The target is RelE, the toxin of a toxin-antitoxin module from an unclassified member of the Xanthomonadales. The site combines an N-terminal strand with a neighbouring helical surface that mixes hydrophobic and charged side chains. The binder is a 125-residue nanobody, numbered sequentially along the chain rather than by an antibody scheme.

Target sequence, possibly a single domain: MRRLNLSRSAEKSLRRVPQKPQKQLAEKLLQLSIDPRPADSIKLADSDYFRVRVADYRIVYAFSTTTVEVLLVDHRDQVYRRLPR

Starting nanobody: EVQLVESGGGLVQPGGSLRLSCAASGVTGPIYVPGWFRQAPGKGREFVATHWDFDDRGRTNYADSVKGRFTISRDNAGNSVYLQMNSLRAEDTAVYYCLFGERVSDGTLTLDIYWGQGTQVTVSS

The two are predicted to dock like this:
Amino acid sequence: MRRLNLSRSAEKSLRRVPQKPQKQLAEKLLQLSIDPRPADSIKLADSDYFRVRVADYRIVYAFSTTTVEVLLVDHRDQVYRRLPR
Amino acid sequence: EVQLVESGGGLVQPGGSLRLSCAASGVTGPIYVPGWFRQAPGKGREFVATHWDFDDRGRTNYADSVKGRFTISRDNAGNSVYLQMNSLRAEDTAVYYCLFGERVSDGTLTLDIYWGQGTQVTVSS
Repeated sequence: MRRLNLSRSAEKSLRRVPQKPQKQLAEKLLQLSIDPRPADSIKLADSDYFRVRVADYRIVYAFSTTTVEVLLVDHRDQVYRRLPR
Repeated sequence: EVQLVESGGGLVQPGGSLRLSCAASGVTGPIYVPGWFRQAPGKGREFVATHWDFDDRGRTNYADSVKGRFTISRDNAGNSVYLQMNSLRAEDTAVYYCLFGERVSDGTLTLDIYWGQGTQVTVSS
């Protein structure tokens, strides 16, 4: 078992995504809950956060052996303005 | 305690069919994210199918490698999940795991994601 938690911001963003990319994002979130370090994940510099790409969207997350904490789900043009400093 | 039991695996010839079943017990609410993934020897885990109901519209999604051949379904109570596998190929050989999500929070979207012990599917002449 692994707990998947979306931040309020990530959940709000996911609800507003168009139907087709929303399905792709949902699939990726489930993949992360099973294996939080897929081959396409990138560790963000100077942080404990990771990023994956889904179409024009990005998922920023952290994980442990028991959890995946989704910080952000956003369009590629906006995600970097919302990362914590 | 949530428990998942997969069944229906076995040995089948190329072009054949199998139907996998997954029974969930100890669930206190509806299944939100029933699904399947698989793992072939020496490979990572691969998504196969899910029945995602994020906005209550009941949407299915399949990996490109299985589209048109595999169908995910669930019973009316939502505690059993099925995978109908048709036109099986050698590359479908893997251990198949069912995946089950249970919502655990009234606030943010928080799901407990469970998976079973797996059932072996072998496609060979």

Nothing here is measured: all structures and binding effects are computational predictions.

In the starting model, the nanobody's CDR3 runs along the target's strand, with L109, L111 and I113 making backbone hydrogen bonds to target L6, L4 and R2. The other loops and the framework cover the helical surface, from target L14 to I34. Each candidate is built on the working design, the best so far, which is initially the starting nanobody. Mutated residues always belong to the nanobody, and the residues they touch to the target.

## Candidate 1

G107Y/T110Y/D112S alters CDR3, where G107 grazes E11, T110 packs on R3 and hydrogen-bonds to N5, and D112 lies against M1 and forms a salt bridge with R3. When this is modeled, the complex is destabilized, so the starting design stays.

The pose shifts. Y107 finds no steady partner, Y110 bonds backbone to backbone with L6 and packs on R8 and E11, and S112 hydrogen-bonds to N5. These contacts may not repay the lost salt bridge.

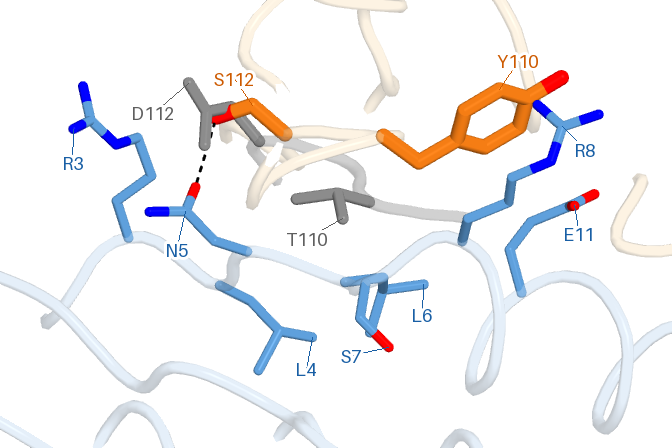
T110Y/D112S near target R3, N5, R8 and E11, with the old binder laid onto the new pose, old side chains gray, new ones orange and target residues blue. Dashes in these pictures mark polar contacts in a single prediction; some don't hold up in repeat predictions, and the text doesn't count them.

## Candidate 2

F54M/I113V changes the CDR2 ring resting on L14 and R15 and the CDR3 residue that pairs with R2 and packs on S33. In silico, it looks like a major downgrade and is dropped.

No reliable pose emerges. Both substitutions remove hydrophobic bulk, which might loosen the packing, but their effects cannot be separated.

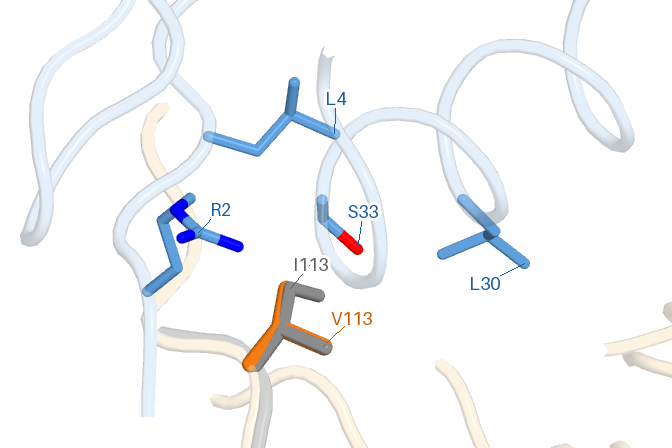
I113V with target R2, L4, L30 and S33.

## Candidate 3

In T50R/G107F/L111F, the CDR2 threonine packs on L30, the glycine brushes E11, and the leucine pairs with the backbone of L4. With these mutations, predicted binding is far weaker, and none is kept.

The model cannot place the nanobody with confidence. All the new side chains are larger, so crowding is plausible, as is a cost for bringing charge beside L30.

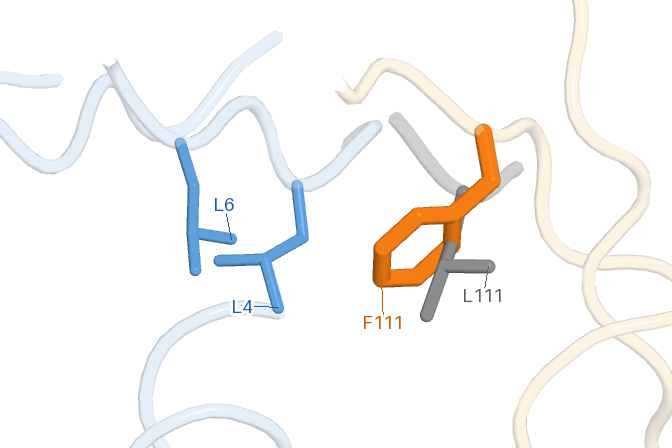
L111F beside target L4 and L6.

## Candidate 4

T50I/R59N/L109R replaces the threonine on L30, a CDR2 arginine lying against Q19 and K23, and a leucine that packs on and hydrogen-bonds to L6 and E11. The modeled complex is essentially unaffected, and the working design stands.

In a shifted pose, I50 has no stable contact, R109 only skims R8, and N59 packs on Q19 and hydrogen-bonds to Q22. Framework residues F37 and R45 pick up target L30, perhaps offsetting the losses.

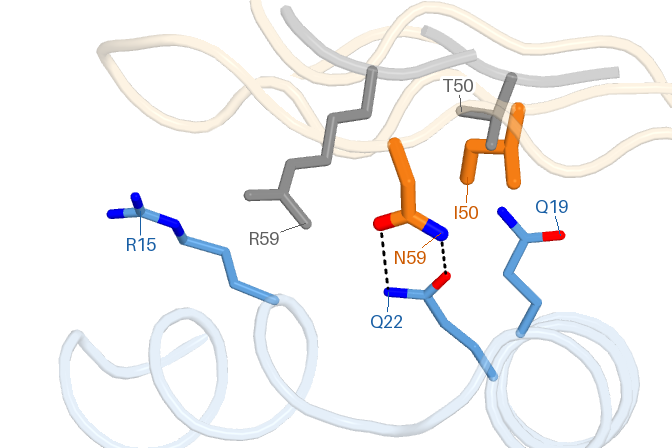
R59N/T50I near target R15, Q19 and Q22, with the old binder laid onto the new pose.

## Candidate 5

D55N/L109P/Y114F involves a CDR2 aspartate just reaching Q22, the leucine on L6 and E11, and a tyrosine on M1. Checked computationally, it looks much worse and is set aside.

There is no trustworthy pose. Proline lacks a backbone NH and could disrupt pairing with the strand, though it is not tested alone.

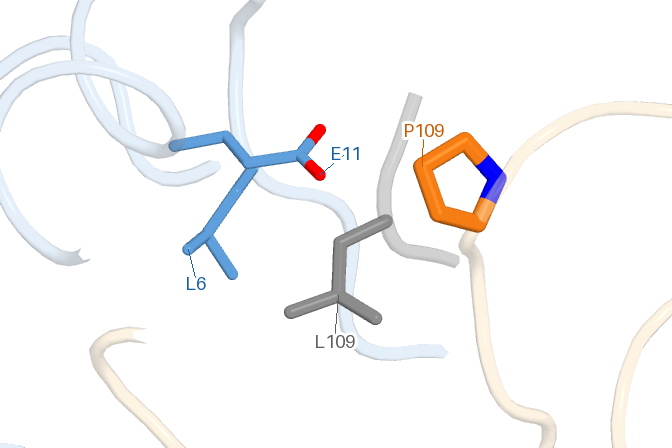
L109P, laid onto the earlier pose, with target L6 and E11.

## Candidate 6

W52Y/R59D/V104W changes the CDR2 tryptophan covering A26 and L30, the arginine on Q19 and K23, and a CDR3 valine at the edge of R3. The complex is predicted to be much weaker, so the mutations are discarded.

The pose is unresolved. A smaller, more polar ring may cover the hydrophobic patch less well, but the charge reversal or the bulk at 104 could also be responsible.

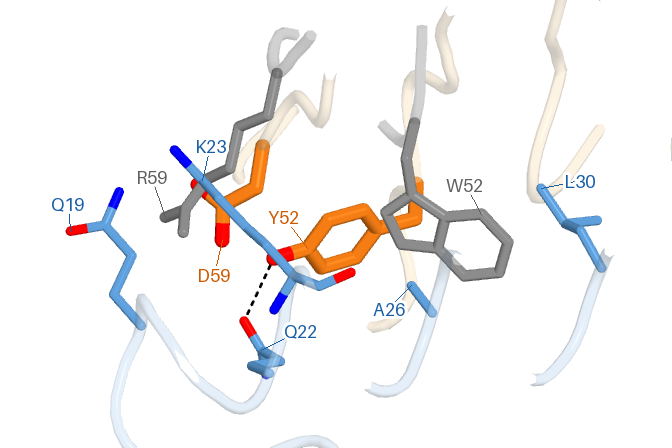
W52Y/R59D with target Q19, Q22, K23, A26 and L30.

## Candidate 7

F54L/L111E/Y114F alters the residues meeting L14 and R15, the L4 backbone, and M1, respectively. Modeling shows a strongly destabilized complex, and the starting design remains.

No convincing arrangement appears. Glutamate may sit poorly beside the target's strand leucines, and this is also another loss of the ring at 54.

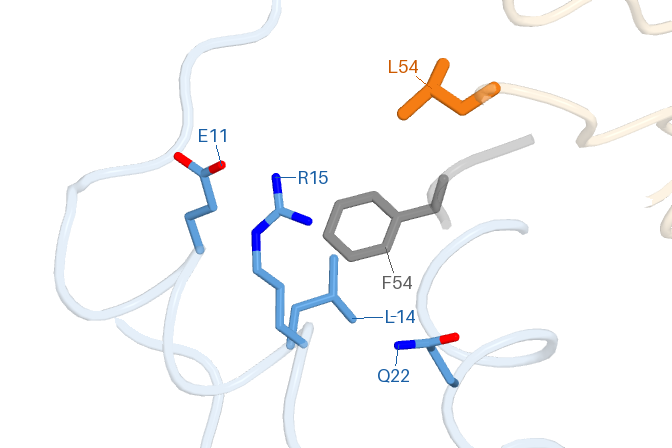
F54L, laid onto the earlier pose, with target E11, L14, R15 and Q22.

## Candidate 8

G107Y/I113Q replaces the glycine near E11 and the isoleucine against R2 and S33. In silico, this is a large step down and is not retained.

The nanobody has no dependable placement. Since G107Y still allows a pose in candidate 1, suspicion leans toward the polar glutamine at 113.

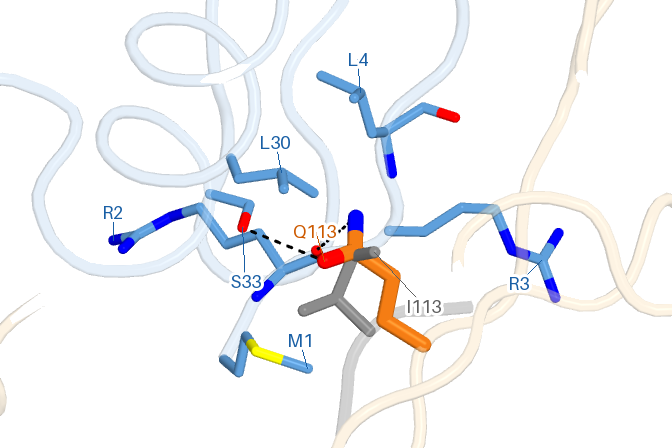
I113Q among target R2, L4, L30 and S33.

## Candidate 9

R59H/L99V/I113D changes the arginine on Q19 and K23, a CDR3 leucine on I34, and the isoleucine pairing with R2. Predicted binding is far weaker, so nothing carries forward.

Again the pose is uncertain. Aspartate is a poor strand former and may be costly in place of a packed isoleucine, though the other mutations could contribute.

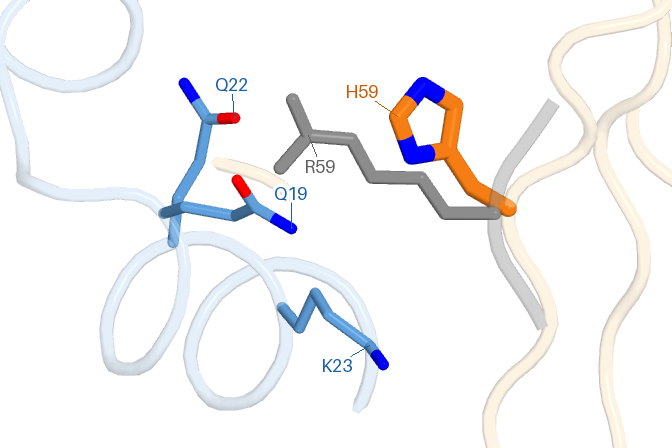
R59H, laid onto the earlier pose, with target Q19, Q22 and K23.

## Candidate 10

L109K/T110L/D112Y rewrites the stretch touching L6 and E11, R3 and N5, and M1 and R3, respectively. When it is modeled, the complex is severely destabilized, and the candidate is dropped.

No pose is credible enough to inspect. Replacing the aspartate while adding a lysine near a basic strand may be electrostatically unfavorable.

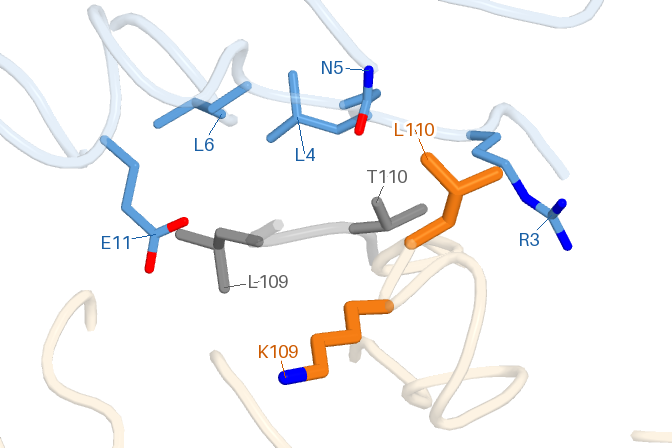
L109K/T110L, laid onto the earlier pose, with target R3, N5, L6 and E11.

## Candidate 11

T50S/L109A/D112S trims the threonine on L30, the leucine on L6 and E11, and the aspartate paired with R3. The computation marks this as a downgrade, leaving the working design unchanged.

The nanobody shifts: S50 has no lasting contact, A109 hardly reaches L6, and S112 bonds to N5. Its R103 gains a salt bridge with target E11, apparently too little to replace the lost packing and the bridge to R3.

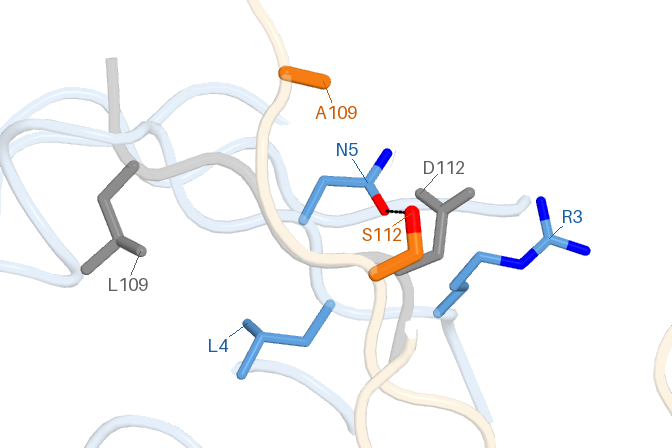
L109A/D112S near target R3, L4 and N5, with the old binder laid onto the new pose.

## Candidate 12

F54W/L109R/I113L alters the side chains on L14 and R15, L6 and E11, and S33. The predicted complex is much weaker, and the mutations are left behind.

The model settles on no clear pose. L109R is tolerated in candidate 4, which points tentatively to the other mutations or to the combination.

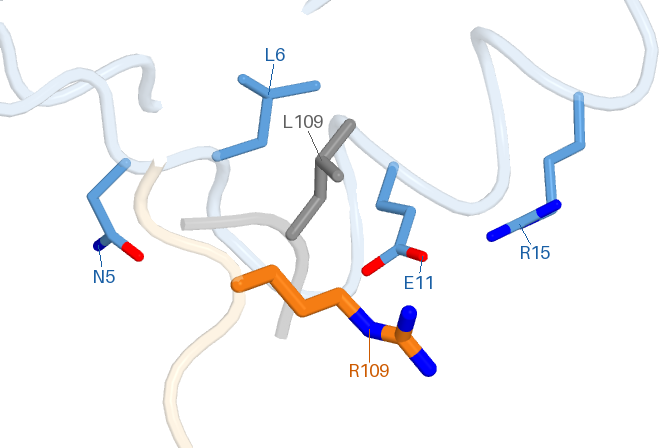
L109R, laid onto the earlier pose, with target N5, L6, E11 and R15.

## Candidate 13

T108P/T110I replaces CDR3 threonines that both hydrogen-bond to N5, with T108 also packing on R8 and T110 on R3. When this is modeled, the complex is stabilized, and it becomes the working design.

P108 only grazes E11, while I110 packs on R3 and N5. Elsewhere, nanobody R45 gains a hydrogen bond to target Q31, and F54 reaches Q22. The threonines' bonds to N5 seem dispensable, and proline may help by stiffening the loop.

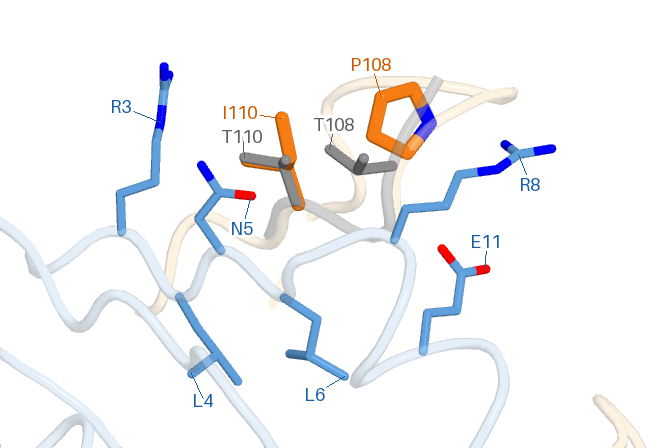
T110I/T108P with target R3, N5, R8 and E11.

## Candidate 14

L109Y/I113L changes the leucine on L6 and E11 and the isoleucine on R2 and S33. In silico it looks like a wash, so candidate 13 stays.

Y109 keeps the packing and the backbone bond to L6, and L113 still pairs with R2 but leaves S33. Both positions appear to accept another large, mostly nonpolar residue. In hindsight, that makes F54W a likelier suspect in candidate 12, although the backgrounds differ.

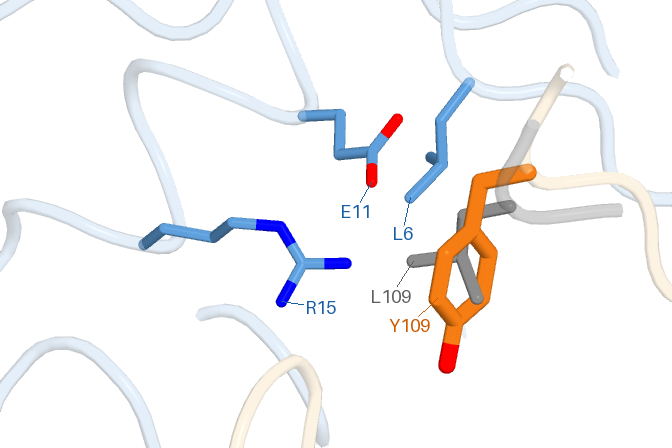
L109Y with target L6, E11 and R15.

## Candidate 15

L99F/V104T/Y114T involves a leucine now in light contact with L30 and I34, the valine skimming R3, and the tyrosine on M1. Binding is predicted to be far weaker, and candidate 13 is retained.

No firm pose results. Crowding at 99 or lost aromatic cover over M1 could explain it.

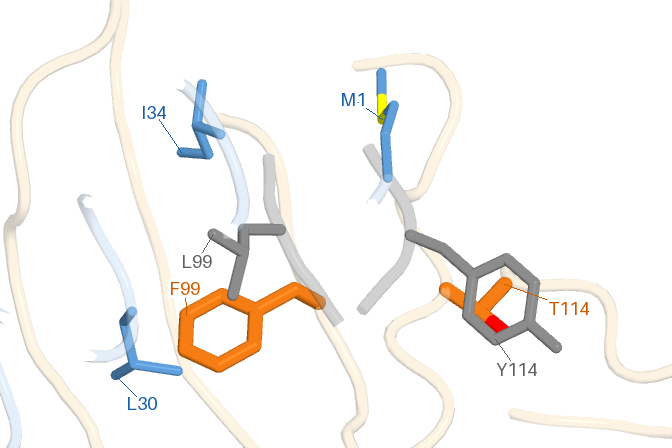
L99F/Y114T with target M1, L30 and I34.

## Candidate 16

D53R/R57G/V104I changes a CDR2 aspartate marginally touching Q22, an arginine with no steady partner, and the valine near R3. The modeled complex is greatly destabilized, so these are discarded.

The pose cannot be assigned, and such slight original contacts do not explain why. A change in CDR2 conformation is one possibility.

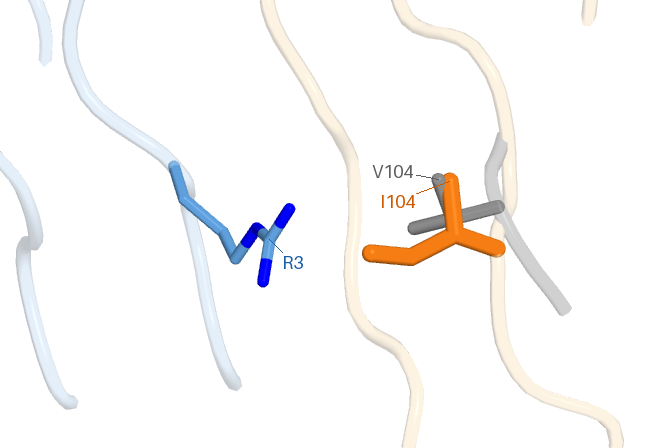
V104I beside target R3.

## Candidate 17

P34E/P108S/I110S replaces a CDR1 proline with no steady target contact, the proline grazing E11, and the isoleucine on R3 and N5. Checked in silico, it looks like an upgrade and becomes the working design.

E34 stays off the target, S108 brushes E11 and R15, and S110 hydrogen-bonds to the backbone of L6, while nanobody L109 loses its own backbone bond there. Framework F47 now packs on target L30, Q31 and I34. The gain may reflect this better seating, but no single mutation can be credited.

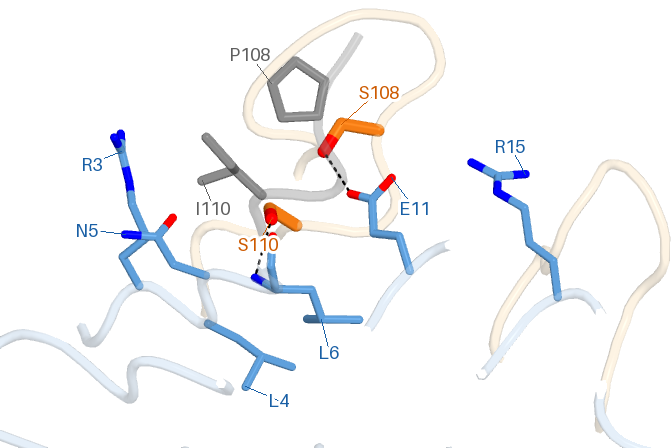
I110S/P108S with target R3, N5, L6, E11 and R15.

## What the target wants

The best design overall is candidate 17, carrying P34E/T108S/T110S relative to the start. It is predicted to bind far better than the starting nanobody, with moderate confidence in the interface.

Final nanobody: EVQLVESGGGLVQPGGSLRLSCAASGVTGPIYVEGWFRQAPGKGREFVATHWDFDDRGRTNYADSVKGRFTISRDNAGNSVYLQMNSLRAEDTAVYYCLFGERVSDGSLSLDIYWGQGTQVTVSS

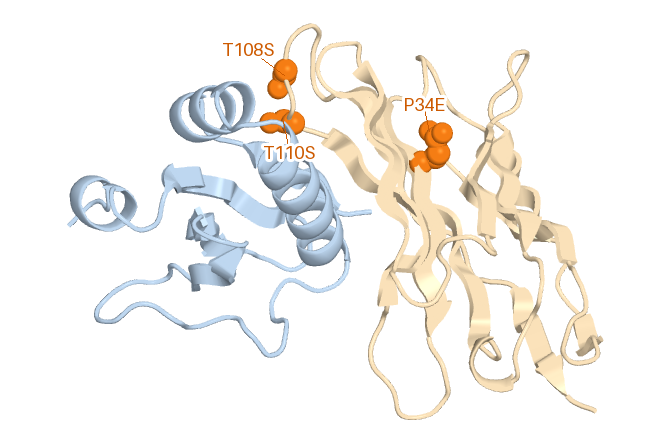
The final complex, with the target pale blue, the nanobody pale orange and side chains that differ from the start as orange spheres.

The predictions favor a CDR3 that pairs with the target's strand, L111 with L4 and I113 with R2. Position 113 appears to suit isoleucine or leucine, and D112 supplies an acid for target R3. Leucine at 109 packs on target E11, L14 and R15, though tyrosine is tolerated, as is arginine in one shifted pose. Serines at 108 and 110 serve in the best model, but the earlier gain with proline and isoleucine suggests that neither position strictly needs polarity.

On the helical surface, the models favor aromatic cover: nanobody W52 on target A26, L29 and L30, F54 on L14 and Q22, and F37, F47 and W115 around I34. Nanobody Y114 and W115 cover target M1. At the polar margin, nanobody D55 forms a salt bridge with target R15, and R59 hydrogen-bonds to Q22.

The predictions argue against replacing F54 or D112, putting polar residues at 113, or placing an acid or a bulky ring at 111. Every candidate with such a change fares worse, but always alongside other mutations, so these remain inferences.